Client: The target is the flagellar transcriptional regulator FlhC from a gammaproteobacterium, possibly just one domain of it: MNLEETAVLLLLRSQHLDVGTIMDLLDLGDREFREMTTRNSQIHELLEARRQGTLPAIEVEPKQCLACSEWFMPYASERYCSDPCKVAGNIQNV

The starting binder is a nanobody: QVQLVESGGGSVQAGGSLRLSCAASGYTYGIFSMAWFRQAPGKGDERVAVIKISSGDTNYADSVKGRFTISQDNAKNTVYLQMNSLKPEDTALYYCASRRFGYGLVSPYNWGQGTQVTVSS

In silico complex, binder last:
């Protein structure tokens, strides 16, 4: 499974990001996304769960880093994607 | 950090052609998508063309489909926008953007400075 499919899988677990936003974050067109869904059953299953309103809640949602705006999976309540970004953000929060 | 430098803009009469270039330098590993955007006076940004680096898949805005072609030369870390059959409404600041996988999932677009395209009647 490539990095793009991995990012889609992680972002699709979000209760707050819609599919259109996820596709836009990864510059995915409709044809490319349909092909990805066909070849990756985990993506298909998450899309079905979203359609049925059965998407499981996750403890921590994907978020944008407050310093660099990279989307990441925080560990607990982290707001920065990396230690350099955390240092940069603390300086900016004077 | 990746730096994007656009070139090839200029003035041309309607029906003419231009070819824009966007050279990427610095840290380019992990870039999965390159795009061309344009901003005309009084309008927001429009993403006119996207190329996916690994697959070569392309997507175009309806306003330019059939007239513009995005392409890549990965040996030079460069993408191009071939603009044919230009119309006055194509007049805009054209800028390229890149998107990469970061330490987490996906980075926001990294933007170039832009190159002006002016199409006169």
């Amino acid at each position: 499974m490539n990095l793009e499919e991995t990012a889609v899988l992680l972002l699709l677990r979000s209760q707050h990001l819609d599919v259109g936003t996820i596709m836009d974050l990864l510059d995915l067109g409709d044809r490319e996304f349909r092909e990805m869904t066909t070849r990756n059953s985990q993506i298909h299953e998450l899309l079905e769960a979203r359609r049925q309103g059965t998407l499981p809640a996750i403890e921590v949602e994907p978020k944008q880093c407050l310093a660099c705006s990279e989307w990441f999976m925080p560990y607990a309540s982290e707001r920065y994607c990396s230690d350099p970004c955390k240092v940069a953000g603390n300086i900016q929060n004077v | 950090q990746v730096q994007l430098v656009e070139s090839g803009g200029g003035s041309v009469q309607a029906g003419g052609s231009l070819r824009l270039s966007c050279a990427a330098s610095g840290y380019t590993y992990g870039i999965f998508s390159m795009a061309w955007f344009r901003q005309a006076p009084g309008k927001g940004d429009e993403r006119v063309a996207v190329i996916k680096i690994s697959s070569g898949d392309t997507n175009y805005a309806d306003s330019v489909k059939g007239r513009f072609t995005i392409s890549q030369d990965n040996a030079k870390n460069t993408v191009y926008l071939q603009m044919n059959s230009l119309k006055p409404e194509d007049t805009a600041l054209y800028y390229c953007a890149s998107r990469r996988f970061g330490y987490g999932l996906v980075s926001p677009y990294n933007w170039g400075q832009g190159t002006q395209v002016t199409v006169s009647s």

Numbering runs sequentially along each chain, not by an antibody scheme. What is the site like?

Consultant: On the target, helices supply hydrophobic Leu3, Leu10, Leu11, Leu25 and Leu26, along with acidic Glu4, Asp24 and Glu32. Asp27 sits in a loop, and a strand runs from Ser69 to Phe72. The binder's CDR3 lies along that strand and against the leucines, while all three CDRs and framework Arg47 meet Asp27. Every structure and outcome here is computed, and none has been measured.

Client: What happens with V50N and K52M in CDR2?

Consultant: The pair is predicted to weaken binding. The binder's Val50 rests against target Asp27, while Lys52 forms salt bridges with Glu4 and Glu32 and hydrogen bonds to the backbone of Leu26 and Asp27. Asn50 finds the Asp27 backbone, but Met52 only lies against Asp27 and Leu28, and binder Arg47 loses its bridge to Asp24. Removing a positive charge from this acidic patch is a plausible cause, though the substitutions are not separated.

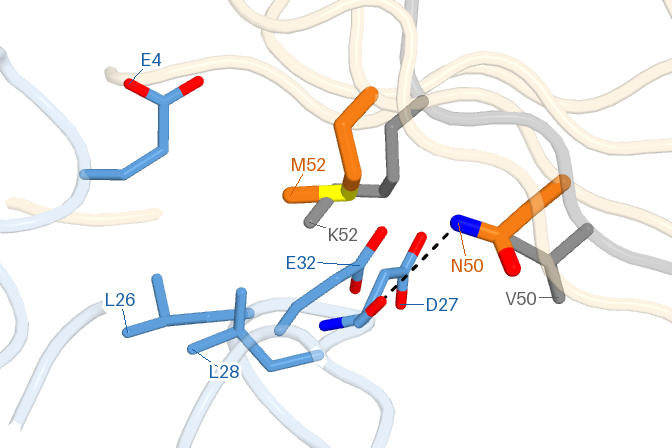
V50N and K52M near target Glu4, Asp27 and Glu32, with old side chains gray, new ones orange and target residues blue. Dashes in these pictures mark polar contacts in a single prediction; the text counts only contacts that most of the models share.

Client: The starting design remains the incumbent, then. How does R99G in CDR3 fare?

Consultant: It ranks far lower. The binder's Arg99 pairs with target Asp27, lies against Leu25 and hydrogen bonds to the backbone of Asp24 and Leu25. With glycine, the model finds no reliable arrangement for the complex. Losing that side chain probably removes an anchor, and glycine may also loosen the loop.

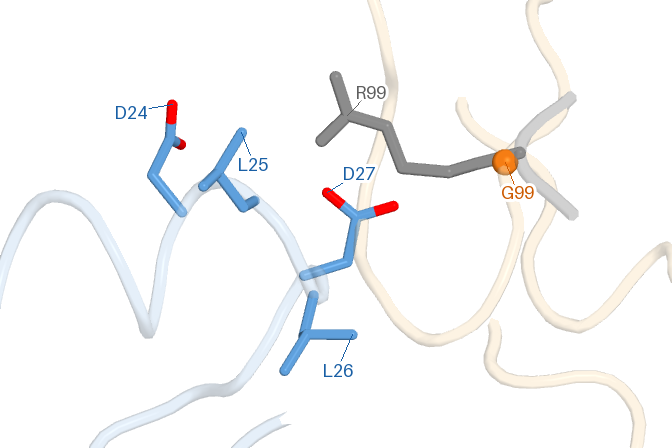
R99G laid onto the incumbent's pose, beside target Asp24, Leu25 and Asp27.

Client: And F32R with S33E, in CDR1?

Consultant: That design is much less likely to bind, by the model, and its placement becomes uncertain. In the incumbent, Phe32 contacts target Leu26 and Ser33 hydrogen bonds to Asp27. Arginine would put a charge against a leucine, and glutamate would bring acid next to acid. Either could be responsible.

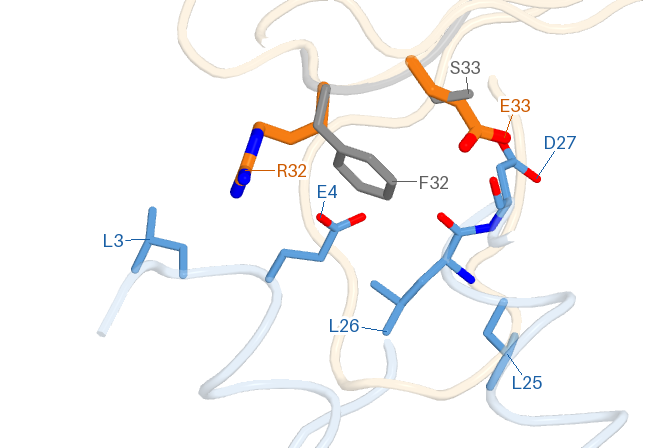
F32R and S33E laid onto the incumbent's pose, near target Leu26 and Asp27.

Client: What about F32L together with Y109I?

Consultant: These are predicted to destabilize the complex severely, leaving no dependable pose. Leucine keeps binder position 32 hydrophobic but offers target Leu26 a smaller surface. In CDR3, isoleucine cannot reproduce the hydrogen bond from Tyr109 to target Asp27. Both aromatic rings go at once, so the cost cannot be divided between them.

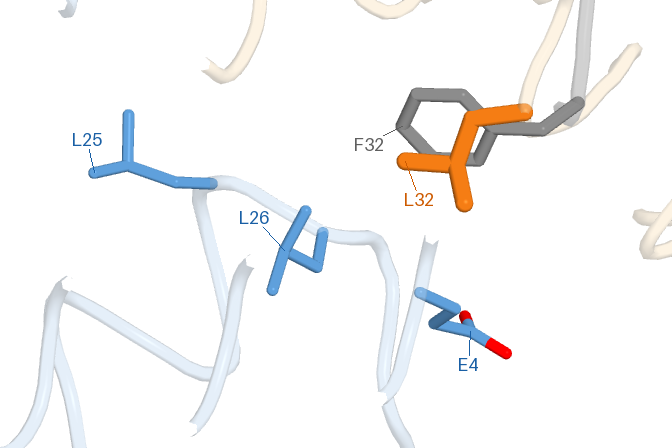
F32L beside target Glu4, Leu25 and Leu26.

Client: How do L105S and P108I in CDR3 compare?

Consultant: They rank far below the incumbent, and the nanobody has no well-defined position. Its Leu105 normally nestles among target Leu10, Leu11, Trp71, Phe72 and Met73, while Pro108 sits against Ser69 and Glu70. A small polar serine would leave that hydrophobic pocket underfilled, and replacing proline could relax the loop's shape.

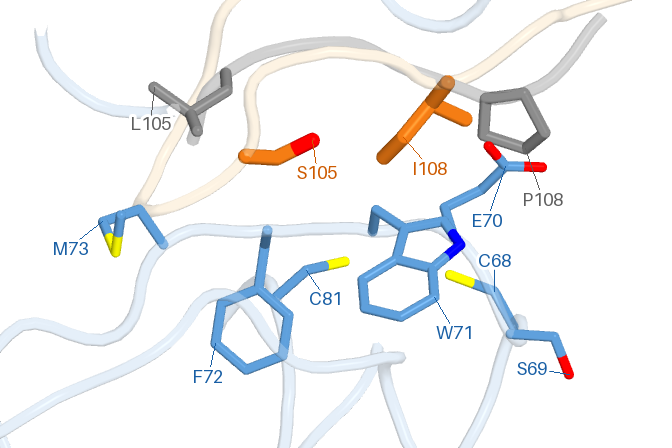
L105S and P108I along target Ser69, Glu70, Trp71, Phe72 and Met73.

Client: What does K52R with F101L do?

Consultant: Predicted binding weakens sharply, with no trustworthy pose to inspect. Arginine keeps the charge of binder Lys52, but its broad tip may not fit among target Glu4, Glu32 and the Leu26 and Asp27 backbone. Meanwhile, leucine removes the CDR3 ring that covers target Leu3 and Glu4. This design alone cannot tell us which matters more.

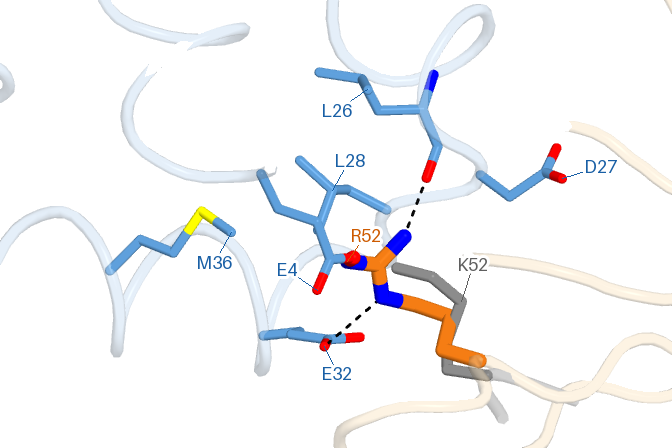
K52R among target Glu4, Leu26, Asp27 and Glu32.

Client: And K52W with S107H?

Consultant: By the model, binding is far less likely, and the docking is unresolved. Tryptophan brings bulk to binder position 52 and cannot make lysine's salt bridges. Ser107 in CDR3 only grazes target Glu70, so the lysine is the more obvious suspect, although histidine could also crowd the loop.

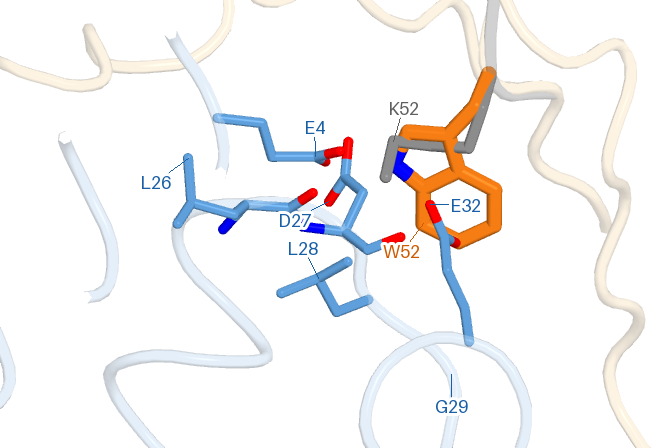
K52W laid onto the incumbent's pose, near target Glu4, Asp27 and Glu32.

Client: What is the call on Y103L in CDR3?

Consultant: It ranks about level, so the incumbent stays. The binder's Tyr103 hydrogen bonds to target Glu70 through its backbone, and Leu103 does the same. Neighboring Gly102 adds a backbone bond to Glu70 without evident benefit. The tyrosine ring seems dispensable, as fits a contact made by the main chain.

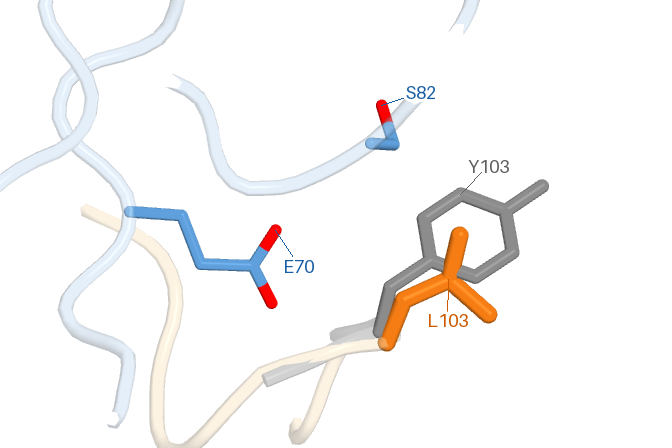
Y103L near target Glu70 and Ser82.

Client: How does F101L do on its own?

Consultant: It is predicted to weaken binding. Leu101 still touches target Leu3 and Glu4, and binder Val106 gains contact with Leu25, but binder Asp57 loses its salt bridge to Arg31. The broader phenylalanine probably covers this helix better. The drop is smaller than with K52R included, which suggests that the arginine carries a cost of its own.

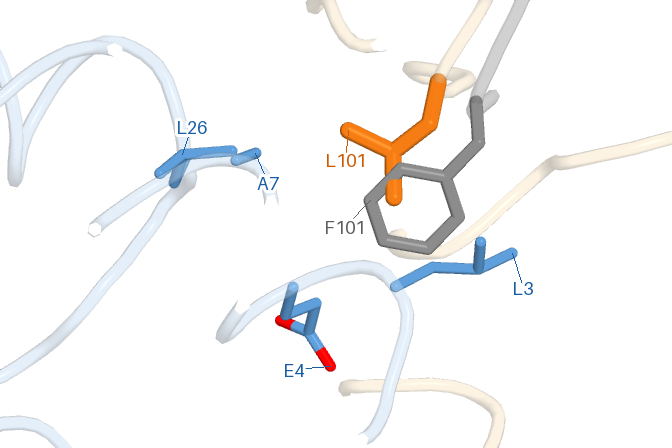
F101L against target Leu3 and Glu4, with Ala7 and Leu26 nearby.

Client: What about Y103N and L105Y?

Consultant: The design falls far down the ranking and cannot be placed with confidence. The binder's Tyr103 reaches target Glu70 through its backbone, which asparagine could in principle do too. Suspicion therefore leans toward Tyr105, whose long ring and hydroxyl may not suit the pocket by target Leu10, Leu11 and Phe72. Neither substitution is isolated, however.

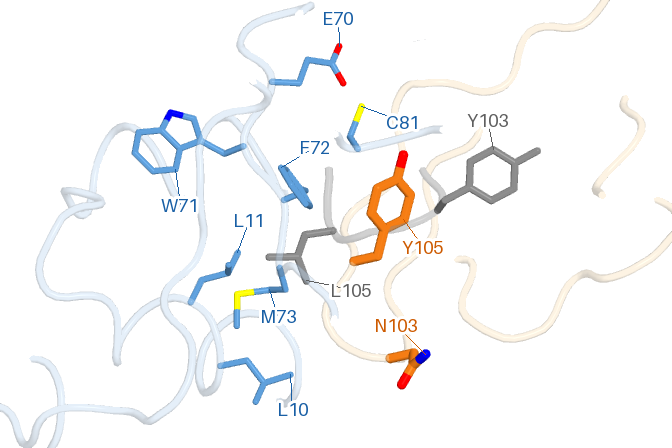
Y103N and L105Y near target Leu10, Leu11, Glu70 and Phe72.

Client: And S33H with F101W?

Consultant: Together they are predicted to destabilize the complex greatly, and no convincing pose emerges. The binder's small Ser33 bonds to target Asp27 in crowded surroundings, where histidine may not fit. Tryptophan keeps position 101 aromatic but could be too large against target Leu3 and Glu4.

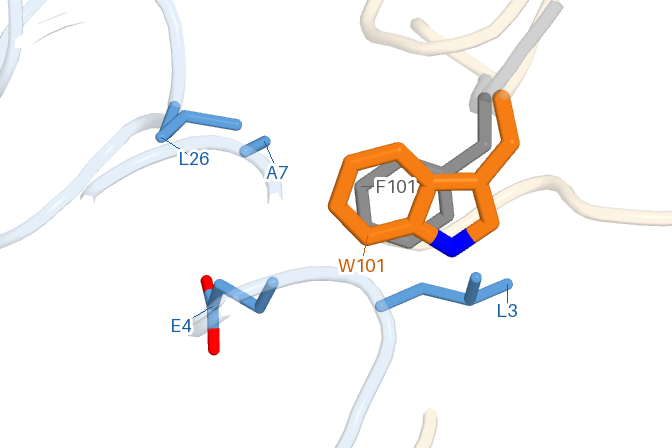
F101W laid onto the incumbent's pose, beside target Leu3, Glu4 and Leu26.

Client: How do F101R and G102H turn out?

Consultant: The model makes this design much less likely to bind and leaves its orientation unsettled. Arginine might seem a partner for target Glu4, but it gives up the ring that also covers Leu3. The binder's Gly102 only skims target Glu70, yet it may permit a turn that histidine resists.

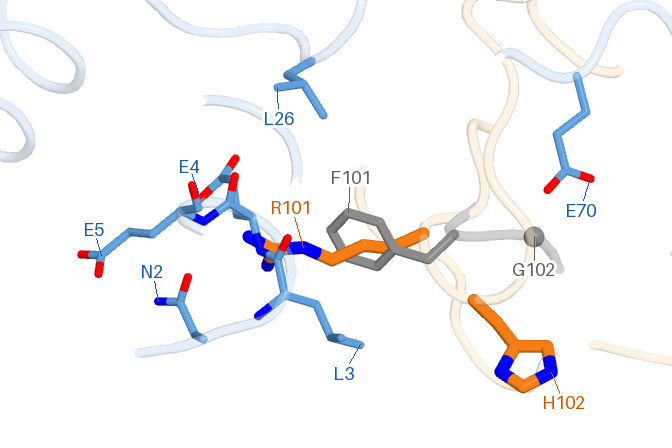
F101R and G102H laid onto the incumbent's pose, near target Leu3, Glu4 and Glu70.

Client: What happens with Y103S and L105I?

Consultant: This pair is predicted to strengthen binding, and it becomes the incumbent. Ser103 preserves the backbone hydrogen bond to target Glu70. Ile105 keeps leucine's pocket contacts and its backbone bond with Trp71, and also reaches target Ala7. A differently branched hydrophobic side chain may fit the pocket better, but the serine could contribute too.

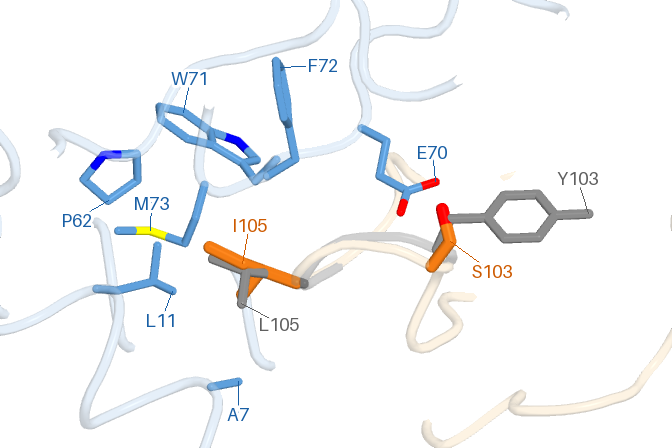
Y103S and L105I near target Ala7, Leu11, Glu70, Trp71 and Phe72.

Client: On that new incumbent, what does V106T in CDR3 do?

Consultant: It ranks higher and is carried forward. The binder's Val106 lies against target Leu26 and Trp71 and pairs with the Trp71 backbone. Threonine, nearly the same shape, retains all this while adding contact with Leu25 and a hydrogen bond to its backbone. Elsewhere, binder Ser103 gains contact with Cys81, while Gly104 and Ile105 lose their backbone bonds to Glu70 and Trp71, respectively. The likely advantage is a hydroxyl that satisfies the target's backbone without extra bulk.

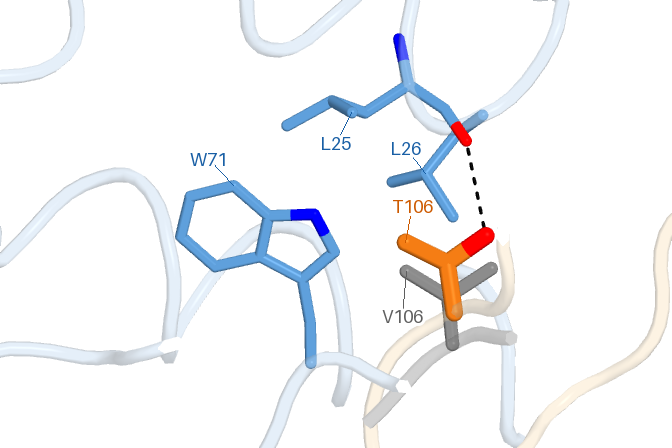
V106T among target Leu25, Leu26 and Trp71.

Client: With those three substitutions in place, how is R99W?

Consultant: Binding is predicted to be far weaker, and the model cannot settle on a pose. Tryptophan has neither the charge that pairs binder Arg99 with target Asp27 nor its reach of donors toward the Asp24 and Leu25 backbone. Since glycine also fares badly, the position seems to need arginine's chemistry, and bulk does not replace it.

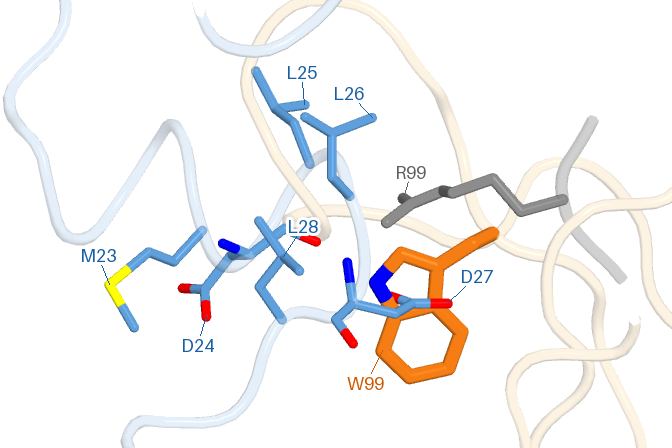
R99W laid onto the incumbent's pose, beside target Asp24, Leu25 and Asp27.

Client: And T106L?

Consultant: It ranks far lower, with no clear binding arrangement. Leucine removes the hydroxyl that bonds to the backbone of target Leu25. Valine lacks that group too and still docks, so shape probably matters as well. The space by target Leu26 and Trp71 appears to favor a compact, beta-branched residue.

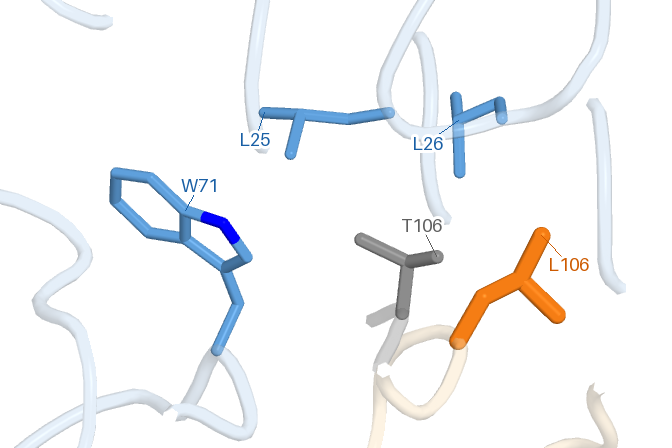
T106L among target Leu25, Leu26 and Trp71.

Client: What about T28I in CDR1?

Consultant: The ranking is essentially unchanged, and the incumbent keeps its threonine. Neither side chain makes a lasting contact with the target, so the added hydrophobic surface presumably has nothing to engage.

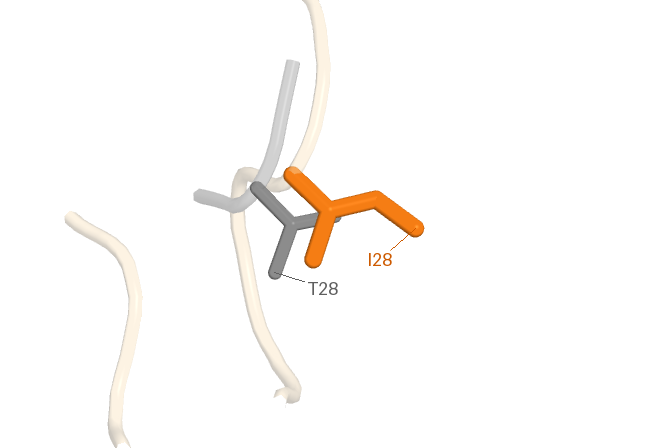
T28I, with no target residue close enough to be drawn.

Client: Which design is best overall?

Consultant: The one carrying Y103S, L105I and V106T. It ranks far above the start, although its predicted interface is only moderately confident. Its sequence is: QVQLVESGGGSVQAGGSLRLSCAASGYTYGIFSMAWFRQAPGKGDERVAVIKISSGDTNYADSVKGRFTISQDNAKNTVYLQMNSLKPEDTALYYCASRRFGSGITSPYNWGQGTQVTVSS

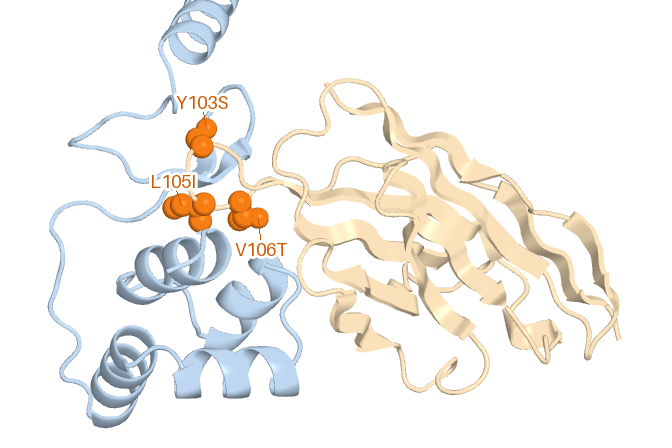
The final complex, with the target pale blue, the binder pale orange and side chains that differ from the start as orange spheres.

Client: So what does this target want from a binder?

Consultant: The predictions favor positive charges and hydrogen-bond donors around target Asp27 and the neighboring acids. Binder Arg99 has the clearest support, followed by Lys52. Ser33 and Tyr109 also bond to Asp27, and Phe32 covers Leu26, but these three change only in pairs, so their individual importance is less certain.

In CDR3, the model prefers phenylalanine at 101 against target Leu3 and Glu4, an aliphatic residue such as isoleucine at 105 for the pocket by Leu10, Leu11 and Phe72, and compact threonine at 106 for the Leu25 backbone. Main-chain bonds to target Glu70 and Trp71 help hold the loop, while binder position 103 accepts quite different side chains.

The predictions argue against stripping charge from binder positions 52 and 99, replacing Phe101 with leucine, or putting a longer side chain at 106. More tentatively, they disfavor bulky or acidic residues at 33 and polar ones at 105.